The binder covers a patch of the molybdopterin synthase sulfur carrier subunit where exposed strands meet a few loops. Much of this surface is hydrophobic, with acidic and basic side chains along its edge.

Target sequence: MVEVRYFAGAADAAGTSAETLDATPDITVGELKALLSARHGARLAPVLDVAVFLVGDEMIRDDARTVGPRVDVLPPFAGG

The starting binder is a nanobody: QVQLQESGGGLVQPGGSLRLSCAASGSDISIAYVGWYRQAPGKQREPVAISFSEDLLDYAEPVKGRFTISRDNAQNKVYLQMNSLKPEDTAVYYCWLLDEYSEILSWGQGTQVTVSS

Co-folded model of the target and the binder:
Amino acid sequence: MVEVRYFAGAADAAGTSAETLDATPDITVGELKALLSARHGARLAPVLDVAVFLVGDEMIRDDARTVGPRVDVLPPFAGG
Amino acid sequence: QVQLQESGGGLVQPGGSLRLSCAASGSDISIAYVGWYRQAPGKQREPVAISFSEDLLDYAEPVKGRFTISRDNAQNKVYLQMNSLKPEDTAVYYCWLLDEYSEILSWGQGTQVTVSS
């Protein structure tokens, strides 16, 4: 099980502030993006391309990195 | 490198108010994400209020209308005004900062808030 929490515009795009996925915590960030895009469609997919992903205390930049049991999806930094 | 120092916690009766303060150094809060998380005994740390910018704020549902996050960019401080406090707000409150350039999530040491008759 993987818990996903959405903040600000990501929550608006997902239509919820949180959900739990029936997926192993061993999936990658790239696989998570694909699962969430398939579940939520065109409203969320482009948001995920630019979102900040937090797993525990780490910002995850590498789509090949595993997500673990809880992921926070934050809005993108303005400059970045 | 980023240092976060919380203050303002304490013991308060239900219905009371507290103002938490977080002094940041090593990062410019005006361009960082800043906020507050809390952890009650036996529970996981949960978000309370996050400021992504001065105008983009996110509050946890249990605290909406009672808590207000704010920034003082000139002093590099973040505040949490907590009104109408309830026993279920009892927790250690942690200041939180995410600096885009360092990509490091930083936490303060926490300040205890206890709401009890």

Numbering runs sequentially along each chain, without an antibody scheme. All structures and binding effects here are computational predictions, with no experimental measurements behind them. Each design makes substitutions in the running best, initially the starting nanobody.

In CDR3, L98 rests against the target's L54, M59 and F77, and L105 against its D57. Would L to G at position 98 and L to F at position 105 change binding?

Result: Yes, predicted binding is far weaker, with no reliable placement. Glycine probably leaves a hollow over hydrophobic surface, though the bulkier F105 may contribute.

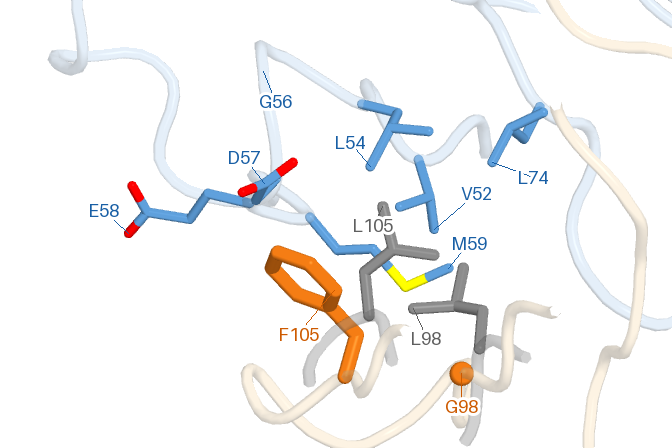
L98G and L105F near the target's L54, D57 and M59, with old side chains gray, new ones orange and target residues blue. Each close-up shows one of several predicted models, with close polar atoms joined by dashes; a bond that most other predictions lack is treated as absent in the text.

Do D to S at position 28, S to T at positions 53 and 102, and E to R at position 100 make a better or worse binder? Of these, only E100 steadily touches the target, at F77.

Result: A far worse one in the model, which cannot settle on an arrangement. The charge reversal is a suspect, but is not isolated.

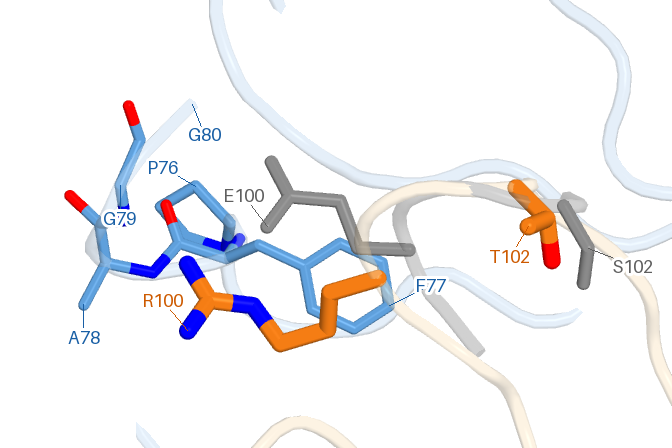
E100R and S102T, overlaid on the earlier pose, near the target's P76, F77 and A78.

Y33 in CDR1 contacts the target's L74 and F77 and hydrogen-bonds to the backbone of P75, P76 and F77. F52 in CDR2 meets the target's F7, A8, L74 and P75. Is binding stronger or weaker with Y to L at position 33 and F to H at position 52?

Result: Much weaker, by prediction, and the docking is uncertain. A smaller leucine and a more polar histidine may cover this greasy patch poorly.

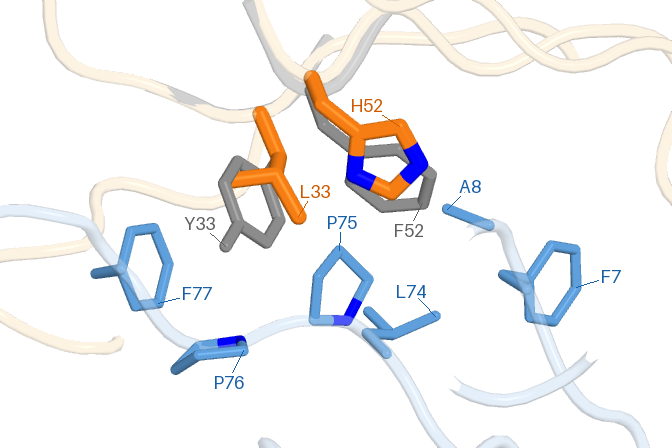
Y33L and F52H, overlaid on the earlier pose, beside the target's F7, L74, P75 and F77.

At the same aromatic pair, what follows from Y to Q at position 33 and F to P at position 52?

Result: Severely impaired computed binding, without a dependable pose. Both aromatic faces are gone, and proline may also distort CDR2.

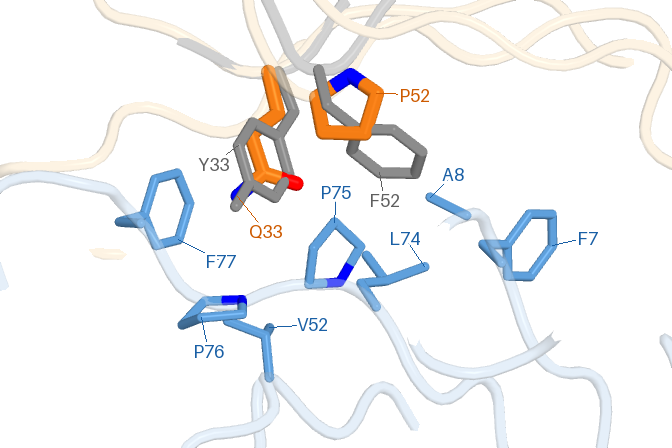
Y33Q and F52P, overlaid on the earlier pose, beside the target's F7, L74 and F77.

How would Y to M at position 33, V to L at 34, E to A at 54 and I to P at 104 change the interaction? Only Y33 has steady contacts, along the target's L74 to F77.

Result: They are predicted to weaken it greatly, leaving the placement unclear. Losing the ring is a plausible cause, though the others could disturb the binder's shape.

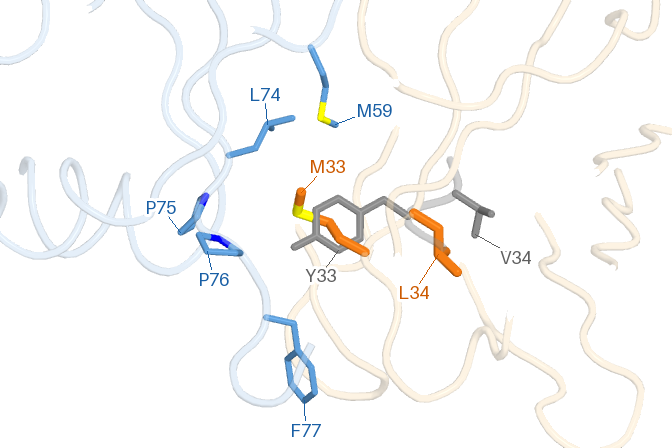
Y33M and V34L near the target's L74, P75 and F77.

I50 in CDR2 leans on the target's F7, and E100 on its F77. Would I to L at position 50 and E to F at position 100 alter binding?

Result: Yes, modelled binding is stronger, and this becomes the running best. L50 still meets F7, while F100 spans the target's V52, M59 and F77, and the binder's L98 gives up touching F77. A ring likely suits this hydrophobic patch better than a carboxylate.

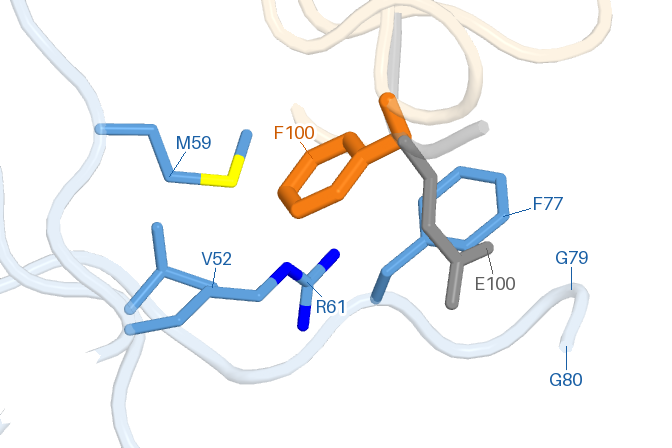
E100F among the target's V52, M59 and F77.

With those contacts in place, do L to M at position 50 and F to L at position 100 make a better or worse binder?

Result: A much worse one, as computed, with no trustworthy pose. Leucine may be too small to bridge the patch, although M50 could share the blame.

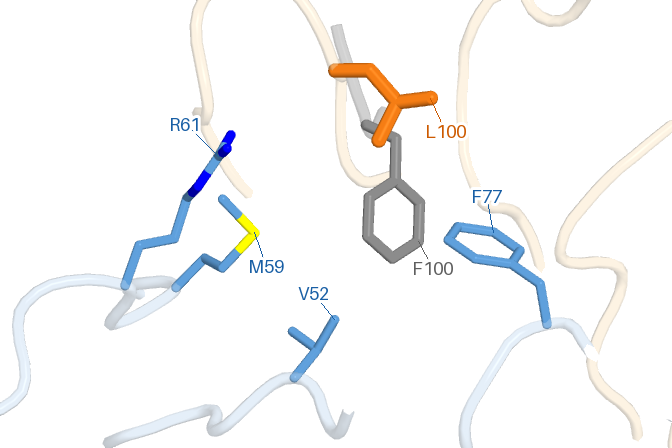
F100L beside the target's V52, M59 and F77.

V34 has no steady partner, while F100 covers the target's V52, M59 and F77. Is binding stronger or weaker with V to M at position 34 and F to R at position 100?

Result: It is expected to be far weaker. M34 makes no lasting contact. R100 touches the target's F77 and hydrogen-bonds to its A78 backbone, and the binder's L98 regains F77. These contacts apparently cannot replace the coverage of V52 and M59.

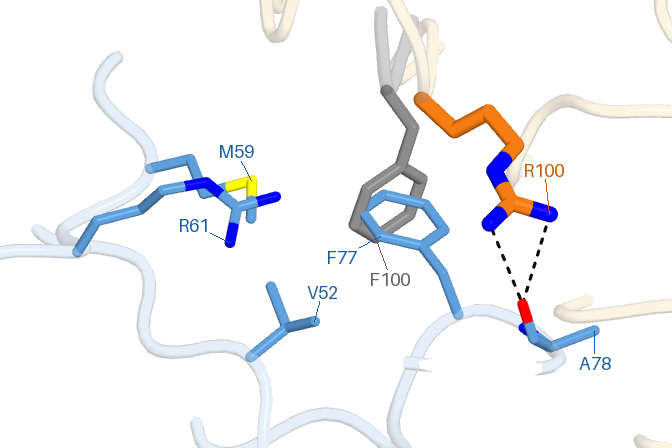
F100R near the target's V52, M59, F77 and A78.

Y33 lies along the target's L74 to F77, and L56 in CDR2 against its A8 and P75. What comes of Y to W at position 33 and L to H at position 56?

Result: Heavily impaired predicted binding, with no clear docking. Tryptophan may be too large, or histidine too polar for its neighbours.

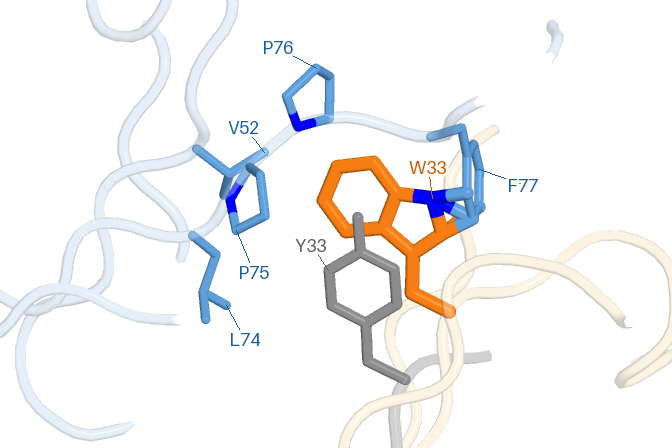
Y33W beside the target's L74, P75, P76 and F77.

How would Y to F at position 33 and L to S at position 105 affect the interaction? Y33's hydroxyl can bond to the target's backbone, and L105 sits against the target's D57.

Result: They strengthen it in the model, and both are kept. F33 loses the hydrogen bonds but contacts the target's L74, P75 and F77. S105 hydrogen-bonds to D57 through both side chain and backbone. The binder's E103 gains a backbone bond with the target's M59, and its I104 meets E58. A small polar residue plausibly lets CDR3 lie closer to this acidic loop.

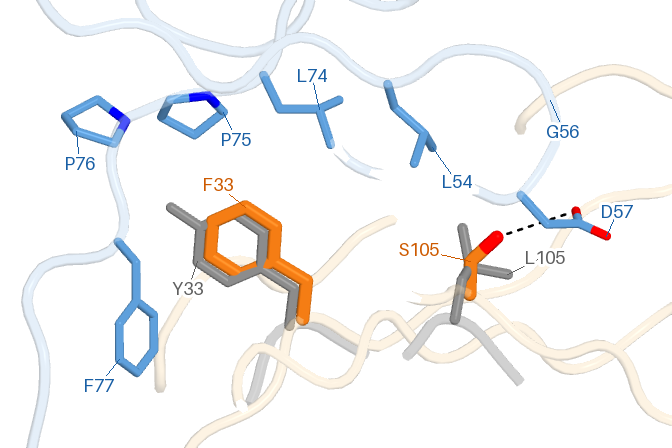
Y33F and L105S with the target's D57, L74, P75 and F77.

L50 touches the target's F7, and S105 bonds to its D57. Would L to F at position 50 and S to I at position 105 make a difference?

Result: Yes, predicted binding is weaker. F50 keeps F7, and I105 presses against the target's L54, D57 and E58. However, the serine's hydrogen bonds vanish, along with the E103 backbone bond and the I104 contact, suggesting that bulk here displaces CDR3.

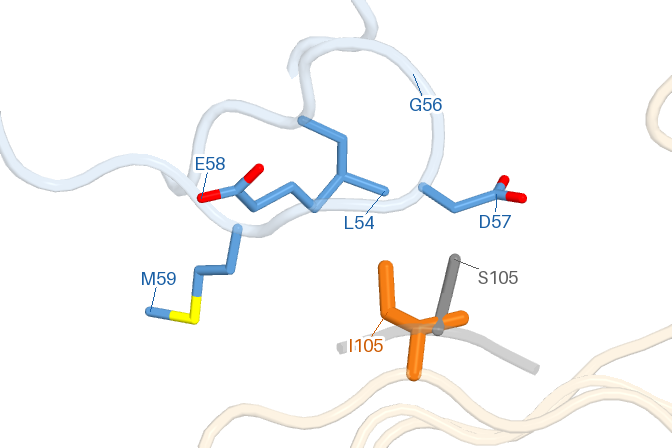
S105I beside the target's L54, D57 and E58.

Do L to I at position 50, D to S at 99, Y to V at 101 and I to T at 104 make a better or worse binder? L50 meets the target's F7 and I104 its E58, while D99 and Y101 lack steady partners.

Result: A better one, by prediction, and all are carried forward. I50 stays on F7, S99 grazes the target's M59, T104 brushes its D57, and V101 has no regular contact. These contacts do not explain the gain.

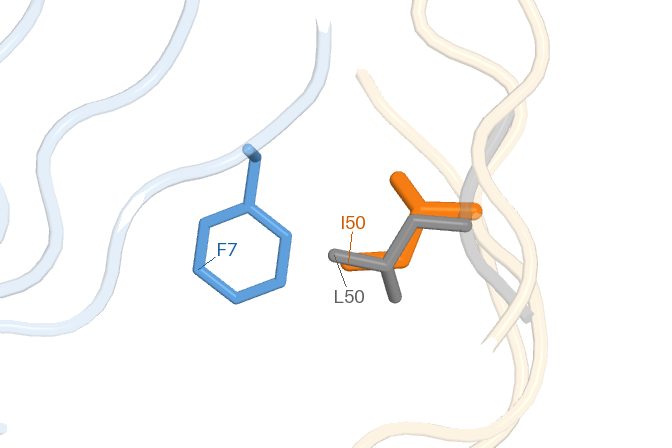
L50I against the target's F7.

F33 now lies against the target's L74 and F77. The binder's D58 touches the target's F7 and hydrogen-bonds to its A8 backbone. Is binding stronger or weaker with F to M at position 33 and D to L at position 58?

Result: Far weaker in the calculation, with an unresolved pose. Leucine cannot make the side-chain hydrogen bond and methionine lacks the ring, so either could matter.

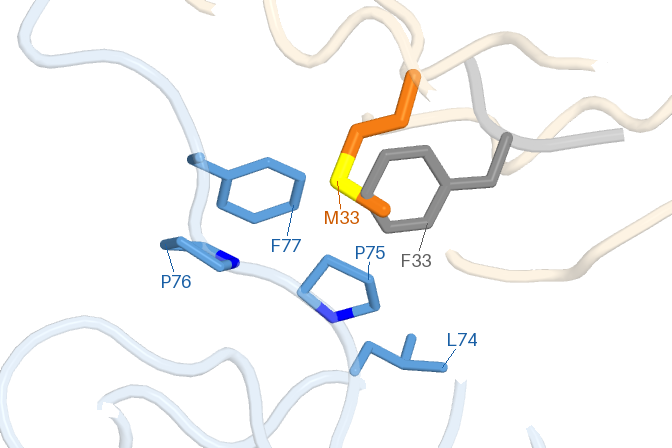
F33M near the target's L74, P75 and F77.

F52 and L56 together cover the target's F7, A8, L74 and P75, while S99 and T104 only skim its M59 and D57. What follows from F to S at position 52, L to F at 56, S to R at 99 and T to Y at 104?

Result: Greatly impaired modelled binding, with no convincing placement. Serine probably leaves hydrophobic surface uncovered, and the larger residues may add crowding.

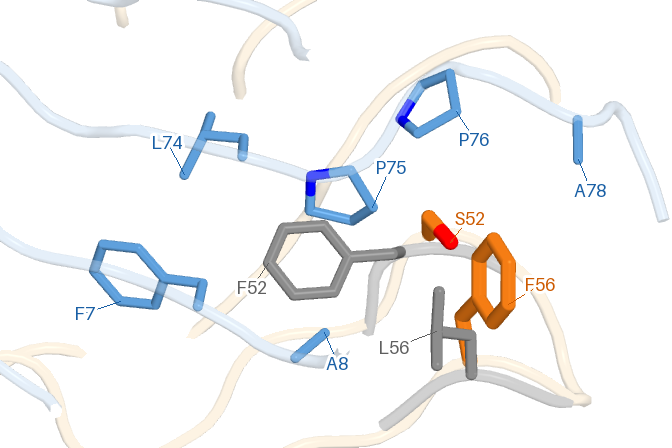
F52S and L56F, overlaid on the earlier pose, near the target's F7, A8 and P75.

How would F to M at position 33 and T to P at position 104 change things? F33 contacts the target's L74 and F77, and T104 lightly touches its D57.

Result: They are expected to weaken binding sharply, and the docking is again doubtful. Besides the lost ring, proline may bend the CDR3 backbone between its hydrogen-bonding neighbours.

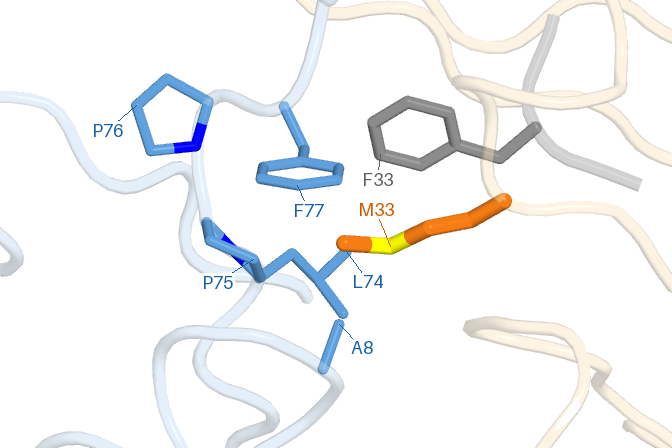
F33M beside the target's L74, P76 and F77.

F100 covers the target's V52, M59 and F77, and S105 bonds to its D57. Would F to E at position 100 and S to L at position 105, both starting residues, alter binding?

Result: Yes, computed binding is far weaker. Neither residue holds a steady contact, the binder shifts, and its framework Q44 loses a hydrogen bond to the target's R70. F100 and S105 likely help anchor CDR3.

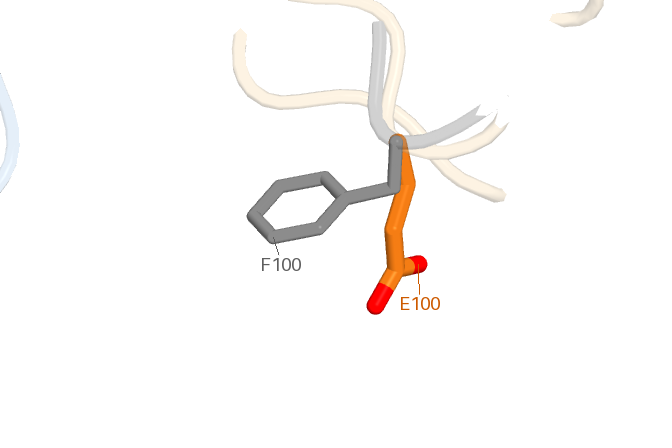
F100E, with the old binder overlaid on the new pose and no target residue close enough to draw.

The overall best carries F33, S99, F100, V101, T104 and S105. It is predicted to bind far better than the start, with a confidently modelled interface: QVQLQESGGGLVQPGGSLRLSCAASGSDISIAFVGWYRQAPGKQREPVAISFSEDLLDYAEPVKGRFTISRDNAQNKVYLQMNSLKPEDTAVYYCWLLSFVSETSSWGQGTQVTVSS

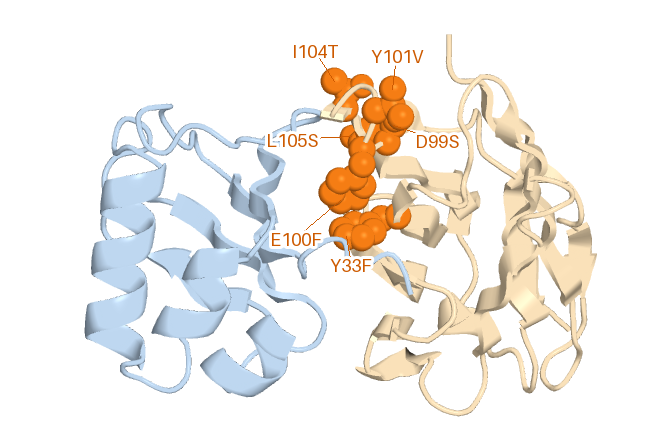
The final complex, with the target pale blue, the binder pale orange and side chains that differ from the start as orange spheres.

The predictions favor hydrophobic coverage of this target's centre. That means binder phenylalanines at 33 against L74 and F77, at 52 against F7, A8, L74 and P75, and at 100 across V52, M59 and F77. The binder's aliphatic I50, L56 and L98 fill in around them.

At the rim, the favored design is polar, with a small serine at 105 bonding to the target's D57. It also keeps binder D58 on the target's A8 backbone, Q44 on R70, W107 on D57, and E103 in a salt bridge with R61.

Because substitutions always come in groups, single-position lessons remain inferences. Still, the predictions argue against losing the rings at 33, 52 or 100, placing a charge at 100, or putting a bulky hydrophobic side chain at 105.